# Designing a nanobody against a Chloroflexota nucleotidyltransferase

Target, a nucleotidyltransferase from a Chloroflexota bacterium: MTLARLRSRRDDILRIVTANGASNVRVFGSVARAGAGPESDVDLLVDLPSDCRGFDFFGVLDEMRENLRSILACEVDVLSIRGVTAEAQEVADRIRREAIPL

Starting nanobody, numbered sequentially: QVQLVESGGGLVQPGGSLRLSCAASGFTGEIASMGWYRQAPGKQRELVARFSSGGRTDYADSVKGRFTISGDNAKNTVYLQMNSLKPEDTAVYYCNAEFGFLSSRGPGYDYWGQGTQVTVSS

Predicted complex (target, then binder):
Amino acid sequence: MTLARLRSRRDDILRIVTANGASNVRVFGSVARAGAGPESDVDLLVDLPSDCRGFDFFGVLDEMRENLRSILACEVDVLSIRGVTAEAQEVADRIRREAIPL
Amino acid sequence: QVQLVESGGGLVQPGGSLRLSCAASGFTGEIASMGWYRQAPGKQRELVARFSSGGRTDYADSVKGRFTISGDNAKNTVYLQMNSLKPEDTAVYYCNAEFGFLSSRGPGYDYWGQGTQVTVSS
């Protein structure tokens, strides 16, 4: 999956993301760095509403991932920084800086 | 620091019931799942029950129909209701809480409680 192909599906991606209450969709990883080929995984960063907490938080991310995987026909990962523990904060900060708007 | 506070273990007769609880505190981020493992003397630690995001549950075959796991999202707490207890359920029961790293698919960080003894003996 390349950035151009991903952006051609922007409306479909936003429909799934907003249907799950998420917003601020950004791309990171190989697709964002322009190192992606046709078989590259898609890495998306989203914001979840503050009332999405605890056991529901990762369930919503997983549901978005499965729905996006279905429509994009590639491996997809969906992340939200708020769910990250202190042990992962340095990596999370790097991802936030790398991410670009879809 | 992350703390898992377990309670509810004890000595009970066969056919009896116990309710275990485990509350997580002292963390940042969100909890992906919580569950119970047990270790009997001379045996490897095994999954008993796990409560995951979306309300999904998973049980060891040996406890299905007798044990019920539930979660309280507001308290970051998981409960294990153990009914129809048998001597073979005797073990130390450990709480485990898994925190997501970056997604539900990636490696998580997990933490263990100190364990609570459950003894089923006549």
């Amino acid at each position: 999956m390349t950035l151009a192909r991903l952006r051609s599906r922007r409306d479909d991606i936003l429909r799934i993301v907003t249907a799950n209450g998420a917003s601020n969709v950004r791309v990171f990883g190989s697709v964002a760095r322009a190192g992606a080929g046709p078989e590259s995984d898609v890495d998306l960063l989203v914001d979840l509403p503050s009332d999405c907490r605890g056991f529901d938080f990762f369930g919503v991310l997983d549901e978005m991932r499965e729905n996006l995987r279905s429509i994009l026909a590639c491996e997809v990962d969906v992340l939200s920084i708020r769910g990250v523990t202190a042990e992962a904060q340095e990596v999370a900060d790097r991802i936030r800086r790398e991410a670009i708007p879809l | 620091q992350v703390q898992l506070v377990e309670s509810g273990g004890g000595l009970v007769q066969p056919g009896g019931s116990l309710r275990l609880s485990c509350a997580a505190s002292g963390f940042t981020g969100e909890i992906a799942s919580m569950g119970w493992y047990r270790q009997a003397p001379g045996k490897q630690r095994e999954l008993v029950a796990r409560f995951s995001s979306g309300g999904r549950t998973d049980y060891a075959d040996s406890v299905k129909g007798r044990f019920t796991i539930s979660g309280d999202n507001a308290k970051n707490t998981v409960y294990l209701q153990m009914n129809s207890l048998k001597p073979e359920d005797t073990a130390v029961y450990y709480c485990n809480a898994e925190f997501g790293f970056l997604s539900s698919r990636g490696p998580g960080y997990d933490y263990w409680g100190q364990g609570t003894q459950v003894t089923v003996s006549s």

Structures and outcomes alike are computed predictions, with no experimental affinity data behind them.

## Variant 1

How do the CDR3 changes L102->Y + Y109->W affect the favourability of binding?

Result: It is predicted to go down, so the starting design remains the current lead. There, binder L102 rests against target L79 and I95, and binder Y109 against target E87. The variant has no reliable modelled pose. The larger rings may fit poorly, but neither can be blamed alone.

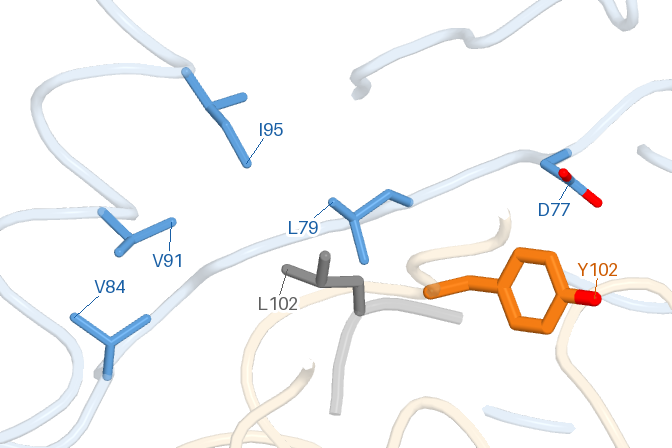
L102->Y near target L79, V91 and I95, with the old side chain gray, the new one orange and target residues blue. Here and below, any dashes link polar atoms that lie close in one sampled model; the text counts only contacts that most of the models share.

## Variant 2

Does G29->I + Y109->A tend to improve or spoil binding?

Result: It spoils predicted binding badly. Binder G29, in CDR1, only grazes the target's R82–V84 loop, while Y109 lies against target E87. The variant cannot be placed with confidence. Isoleucine may crowd a turn that needs glycine's flexibility, and alanine removes a contacting ring.

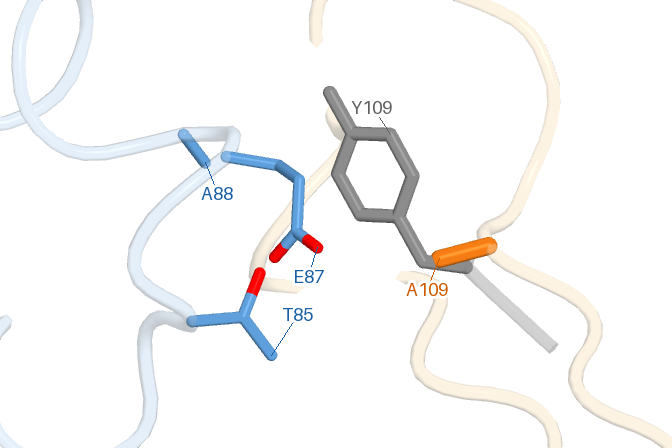
Y109->A, laid onto the earlier design's pose, near target T85, E87 and A88.

## Variant 3

How does E30->W alter the way the binder recognises the target?

Result: Predicted recognition worsens sharply. Binder E30, in CDR1, forms salt bridges with target R53 and R82, hydrogen-bonds to the backbone of target G54, and touches nearby F57, F58 and G83. With tryptophan, no dependable pose emerges. This lone change suggests that a bulky, neutral ring cannot replace a carboxylate between arginines, even with aromatic neighbours.

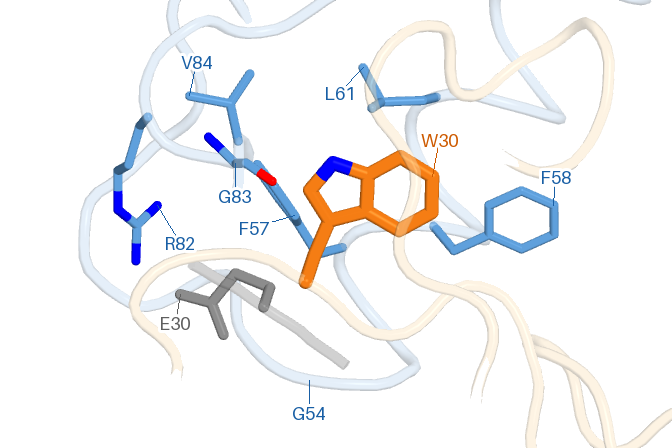
E30->W among target G54, F57, F58 and R82.

## Variant 4

Is binding impaired by T28->S + Y109->T?

Result: No, predicted binding is about the same, and the current lead stays. In CDR1, serine keeps the hydrogen bond from binder T28 to the backbone of target A86, as suits a residue that retains the hydroxyl. Binder T109 loses tyrosine's contact with target E87. Binder F99 also leaves target T85, and binder Y111 loses its hydrogen bond to E87, so these contacts appear dispensable here.

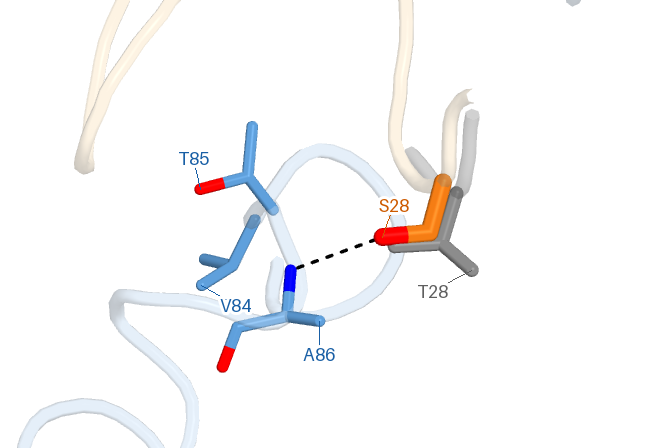
T28->S beside target V84, T85 and A86.

## Variant 5

What happens to the favourability of binding with I31->F + F101->Q?

Result: It is predicted to go up, and this variant becomes the current lead. In CDR1, binder I31 only brushed the target, whereas F31 settles against target G54 and F55. In CDR3, binder F101 lay on target A88 and V91, in a helix; Q101 instead hydrogen-bonds to the backbone and side chain of target T85, in a loop.

Binder S53 also gains hydrogen bonds to the target backbone at F55 and F58, though binder A32 loses its contact with F58. Aromatic packing and an amide suited to a polar loop could both help, and their shares cannot be separated.

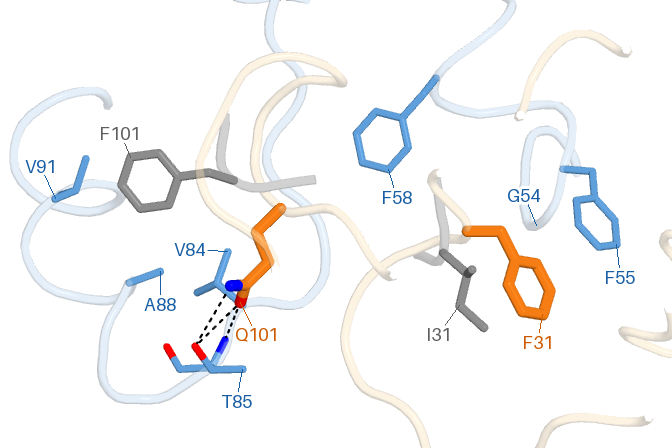
I31->F + F101->Q with target G54, F55, T85, A88 and V91.

## Variant 6

Does S33->A + S53->Y help or hinder binding?

Result: It seems to do neither in the prediction, and the current lead is kept. Binder position 33, in CDR1, goes from no stable contact to grazing target F55. In CDR2, binder S53 hydrogen-bonds to the target backbone at F55, F58 and G59, while Y53 lies along the helix at F58, G59 and D62. Binder G54, N73 and N76 lose hydrogen bonds too, so the added packing may merely offset lost polar contacts.

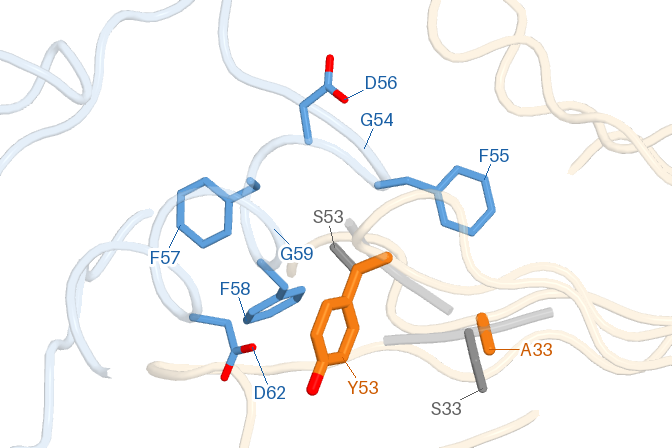
S33->A + S53->Y near target F55, F58, G59 and D62.

## Variant 7

How does T28->I alter recognition of the target?

Result: Predicted recognition worsens. In the current lead, binder T28 sits against target G83, V84 and T85. Isoleucine keeps G83 and V84 but loses T85, and binder framework residue N73 loses a backbone hydrogen bond to target R53. Together with the tolerated serine in variant 4, this suggests that the target loop prefers a small, hydroxyl-bearing neighbour to a larger hydrocarbon.

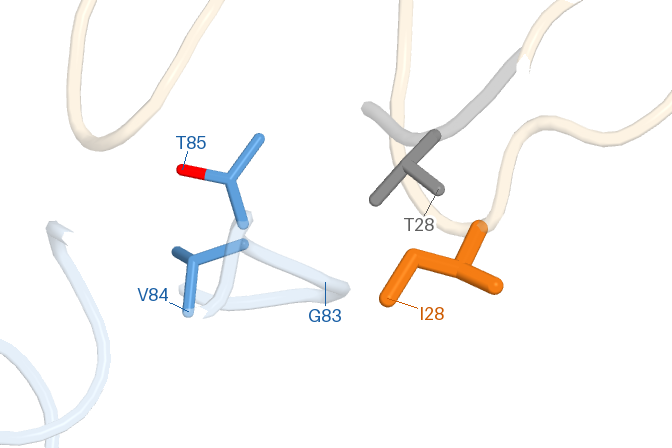
T28->I against target G83, V84 and T85.

## Variant 8

Is binding impaired by R56->L + S104->L?

Result: Yes, predicted binding is severely impaired, with no trustworthy pose. Binder R56, in CDR2, has no lasting target contact. Binder S104, in CDR3, touches target F58 and hydrogen-bonds to target D62. Leucine cannot make that bond and would put hydrocarbon beside a charge. That is a plausible cause, although an indirect effect from position 56 remains possible.

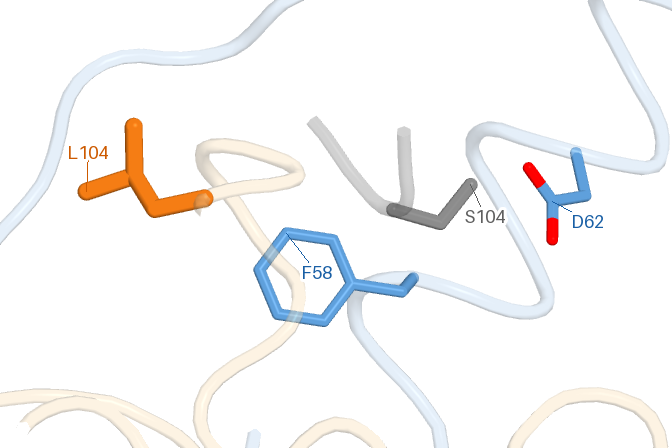
S104->L, laid onto the earlier design's pose, beside target F58 and D62.

## Variant 9

How is the favourability of binding affected by G54->D + L102->M?

Result: It is predicted to fall steeply, and the variant's placement is uncertain. In the current lead, binder G54 in CDR2 makes a backbone-to-backbone hydrogen bond with target F55, and binder L102 rests on target L79. Aspartate may disturb the close backbone approach, while flexible methionine may fit less snugly than leucine.

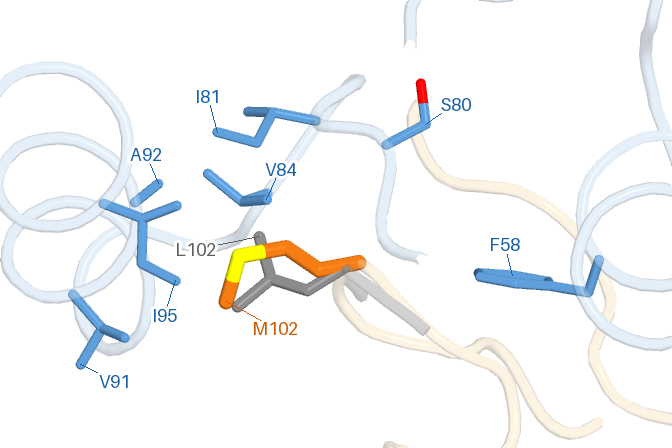
L102->M near target I81, V84, V91 and I95.

## Variant 10

Does G29->L + L102->S tend to improve or spoil binding?

Result: It spoils predicted binding badly, leaving no convincing pose. Binder G29 only skims target G83, so leucine may find little room there. Serine gives up the nonpolar surface that binder L102 offers target L79. Larger, more flexible and smaller replacements for L102 have all fared poorly, though always alongside another change.

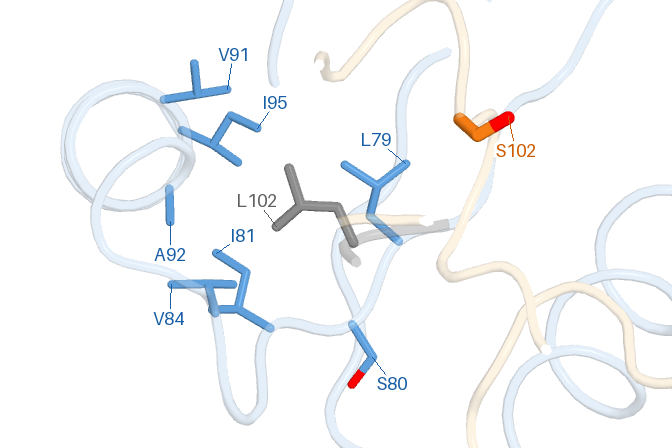
L102->S, laid onto the earlier design's pose, near target L79, I81 and V84.

## Variant 11

How does S53->Y + G108->T alter recognition?

Result: Predicted recognition improves, making this the current lead. Binder Y53 again trades serine's hydrogen bonds for packing on target F58, G59 and D62. Position 108, in CDR3, has no steady target contact as either residue. Nearby, binder L102 gains contact with target V84, binder S103 a hydrogen bond to target D77, and binder S104 packing on D62. Binder R105 loses its salt bridge to D77, and binder G54 its bond to target F55.

Y53 brought no net gain when paired with A33, so it cannot simply take the credit. T108 may help by shaping CDR3, but the contacts do not settle this.

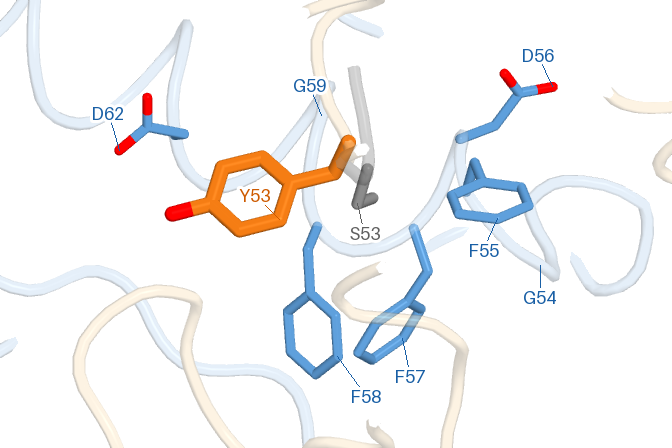
S53->Y beside target F55, F58, G59 and D62.

## Variant 12

Is binding impaired by F31->W + S104->I?

Result: Yes, the predicted loss is large. Binder W31 touches target G54 and F55, just as phenylalanine does. Binder I104 keeps contact with target F58 and D62 and reaches R65, but lacks serine's hydrogen bond to D62. Binder L102 also leaves target V84. As in variant 8, hydrocarbon beside the aspartate may be costly, though the larger ring at 31 could contribute.

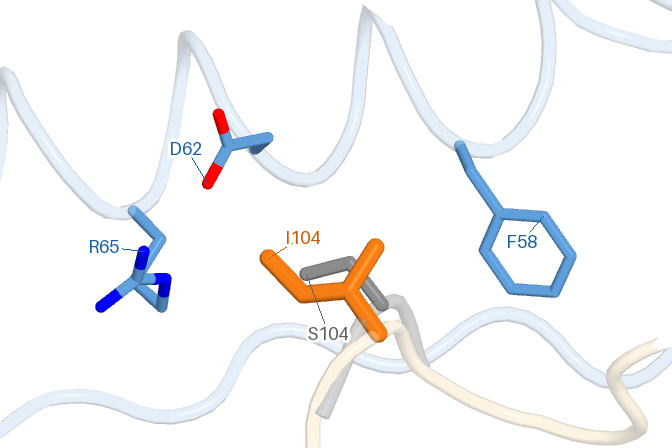
S104->I beside target F58, D62 and R65.

## Variant 13

What do F31->V + Y109->K do to the favourability of binding?

Result: It is predicted to go down. Binder V31 still meets target G54 and F55, with a smaller side chain. Binder Y109 rests on target T85 in the current lead, whereas K109 only grazes target E87, forming no salt bridge. Binder V78 loses target F55 and binder L102 loses target V84. New contacts from binder G29, A32 and N73 apparently do not make up for the lost packing.

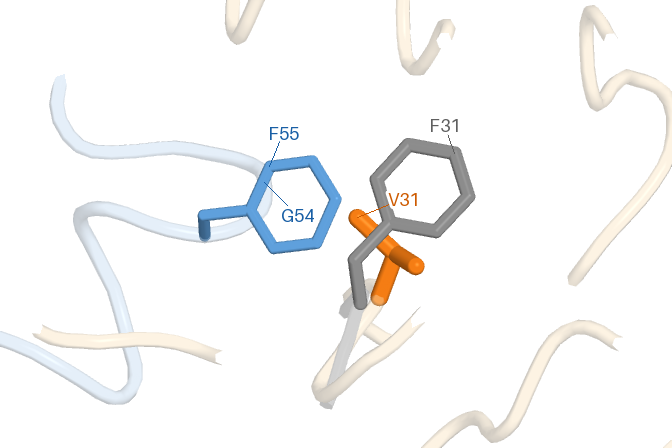
F31->V against target G54 and F55.

## Variant 14

Does T28->D + F31->W help or hinder binding?

Result: It hinders predicted binding greatly. Binder T28 lies against target V84 and T85, while D28 merely brushes target R82 and G83, without pairing with the arginine. Binder W31 keeps target F55 but loses G54, and binder S104 loses target F58. Both variants carrying W31 fare very poorly, hinting that tryptophan is oversized here, but neither tests it alone.

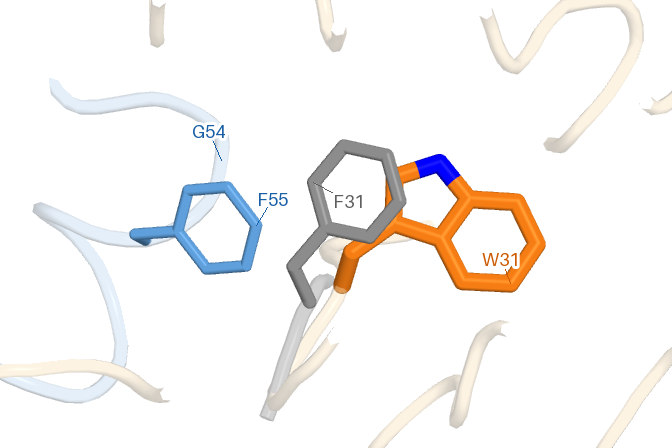
F31->W beside target G54 and F55.

## Variant 15

How does A32->I alter the way the binder recognises the target?

Result: Predicted recognition improves, and this becomes the current lead. Binder A32, in CDR1, hardly reaches target F55 and F58; isoleucine packs against F58, probably filling space beside the ring. Binder F31 gains a backbone hydrogen bond with target G54, binder Y53 hydrogen-bonds to target D62, and binder R105 regains its salt bridge with target D77. The CDR3 contacts gained in variant 11 disappear, yet this single change is beneficial overall.

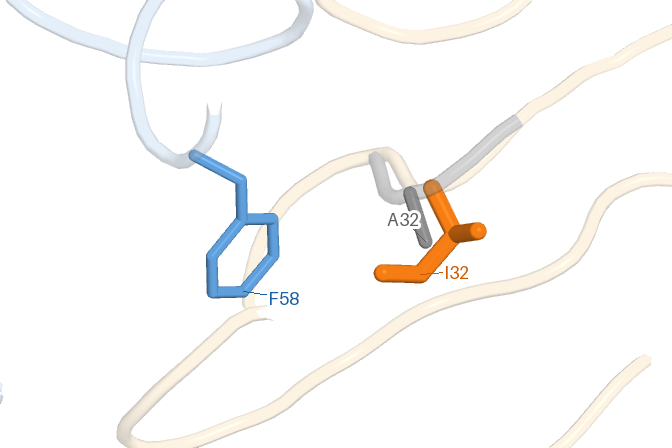
A32->I beside target F58.

## Variant 16

Is binding impaired by S103->T + Y109->D?

Result: Yes, predicted binding is impaired. Binder S103 rests on L79 in the target's strand, whereas T103 only skims target F58. Binder D109 retains little of tyrosine's contact with target T85. Binder Q101 and L102 gain packing on target A88 and V91 respectively, but lose hydrogen bonds to target T85 and S80. Either change may have shifted CDR3 away from these polar partners.

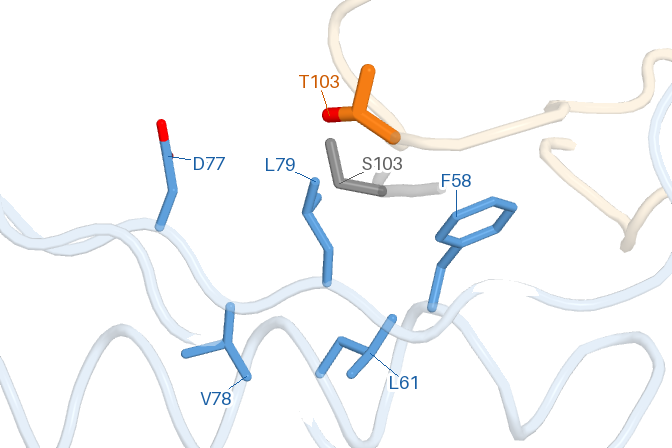
S103->T near target F58, D77 and L79.

## The resulting design

Variant 15 is the best overall, with a confidently modelled interface and far better predicted binding than the start. It carries I31->F + A32->I + S53->Y + F101->Q + G108->T.

Final sequence: QVQLVESGGGLVQPGGSLRLSCAASGFTGEFISMGWYRQAPGKQRELVARFSYGGRTDYADSVKGRFTISGDNAKNTVYLQMNSLKPEDTAVYYCNAEFGQLSSRGPTYDYWGQGTQVTVSS

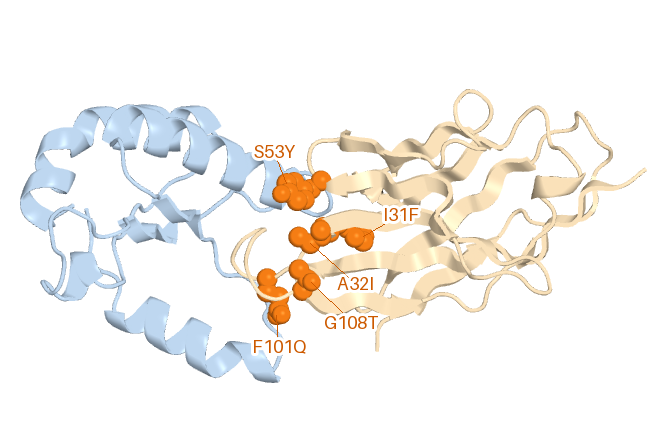
The final complex, with the target pale blue, the binder pale orange and changed side chains as orange spheres.

## What this target wants

The predictions favor hydrophobic cover for target F55 and F58. Binder F31, M34, F51 and V78 meet F55, while I32 and Y53 meet F58; I32 is the only improvement isolated by a single change. In CDR3, leucine at 102 suits target L79 and I81.

Around this packing, they favor matched polar groups: binder E30 for target R82, a small hydroxyl at 104 for target D62, glutamine at 101 for target T85, and a small hydroxyl-bearing residue at 28 beside the G83–T85 loop. Binder N73 adds hydrogen bonds along target R53–D56, and binder R105 pairs with target D77.

They disfavor tryptophan at binder position 30 and isoleucine at 28. Paired changes also argue, less firmly, against replacing G29, G54 or L102, putting tryptophan or valine at 31, placing hydrocarbon side chains at 104, or introducing a charge at 28 or 109.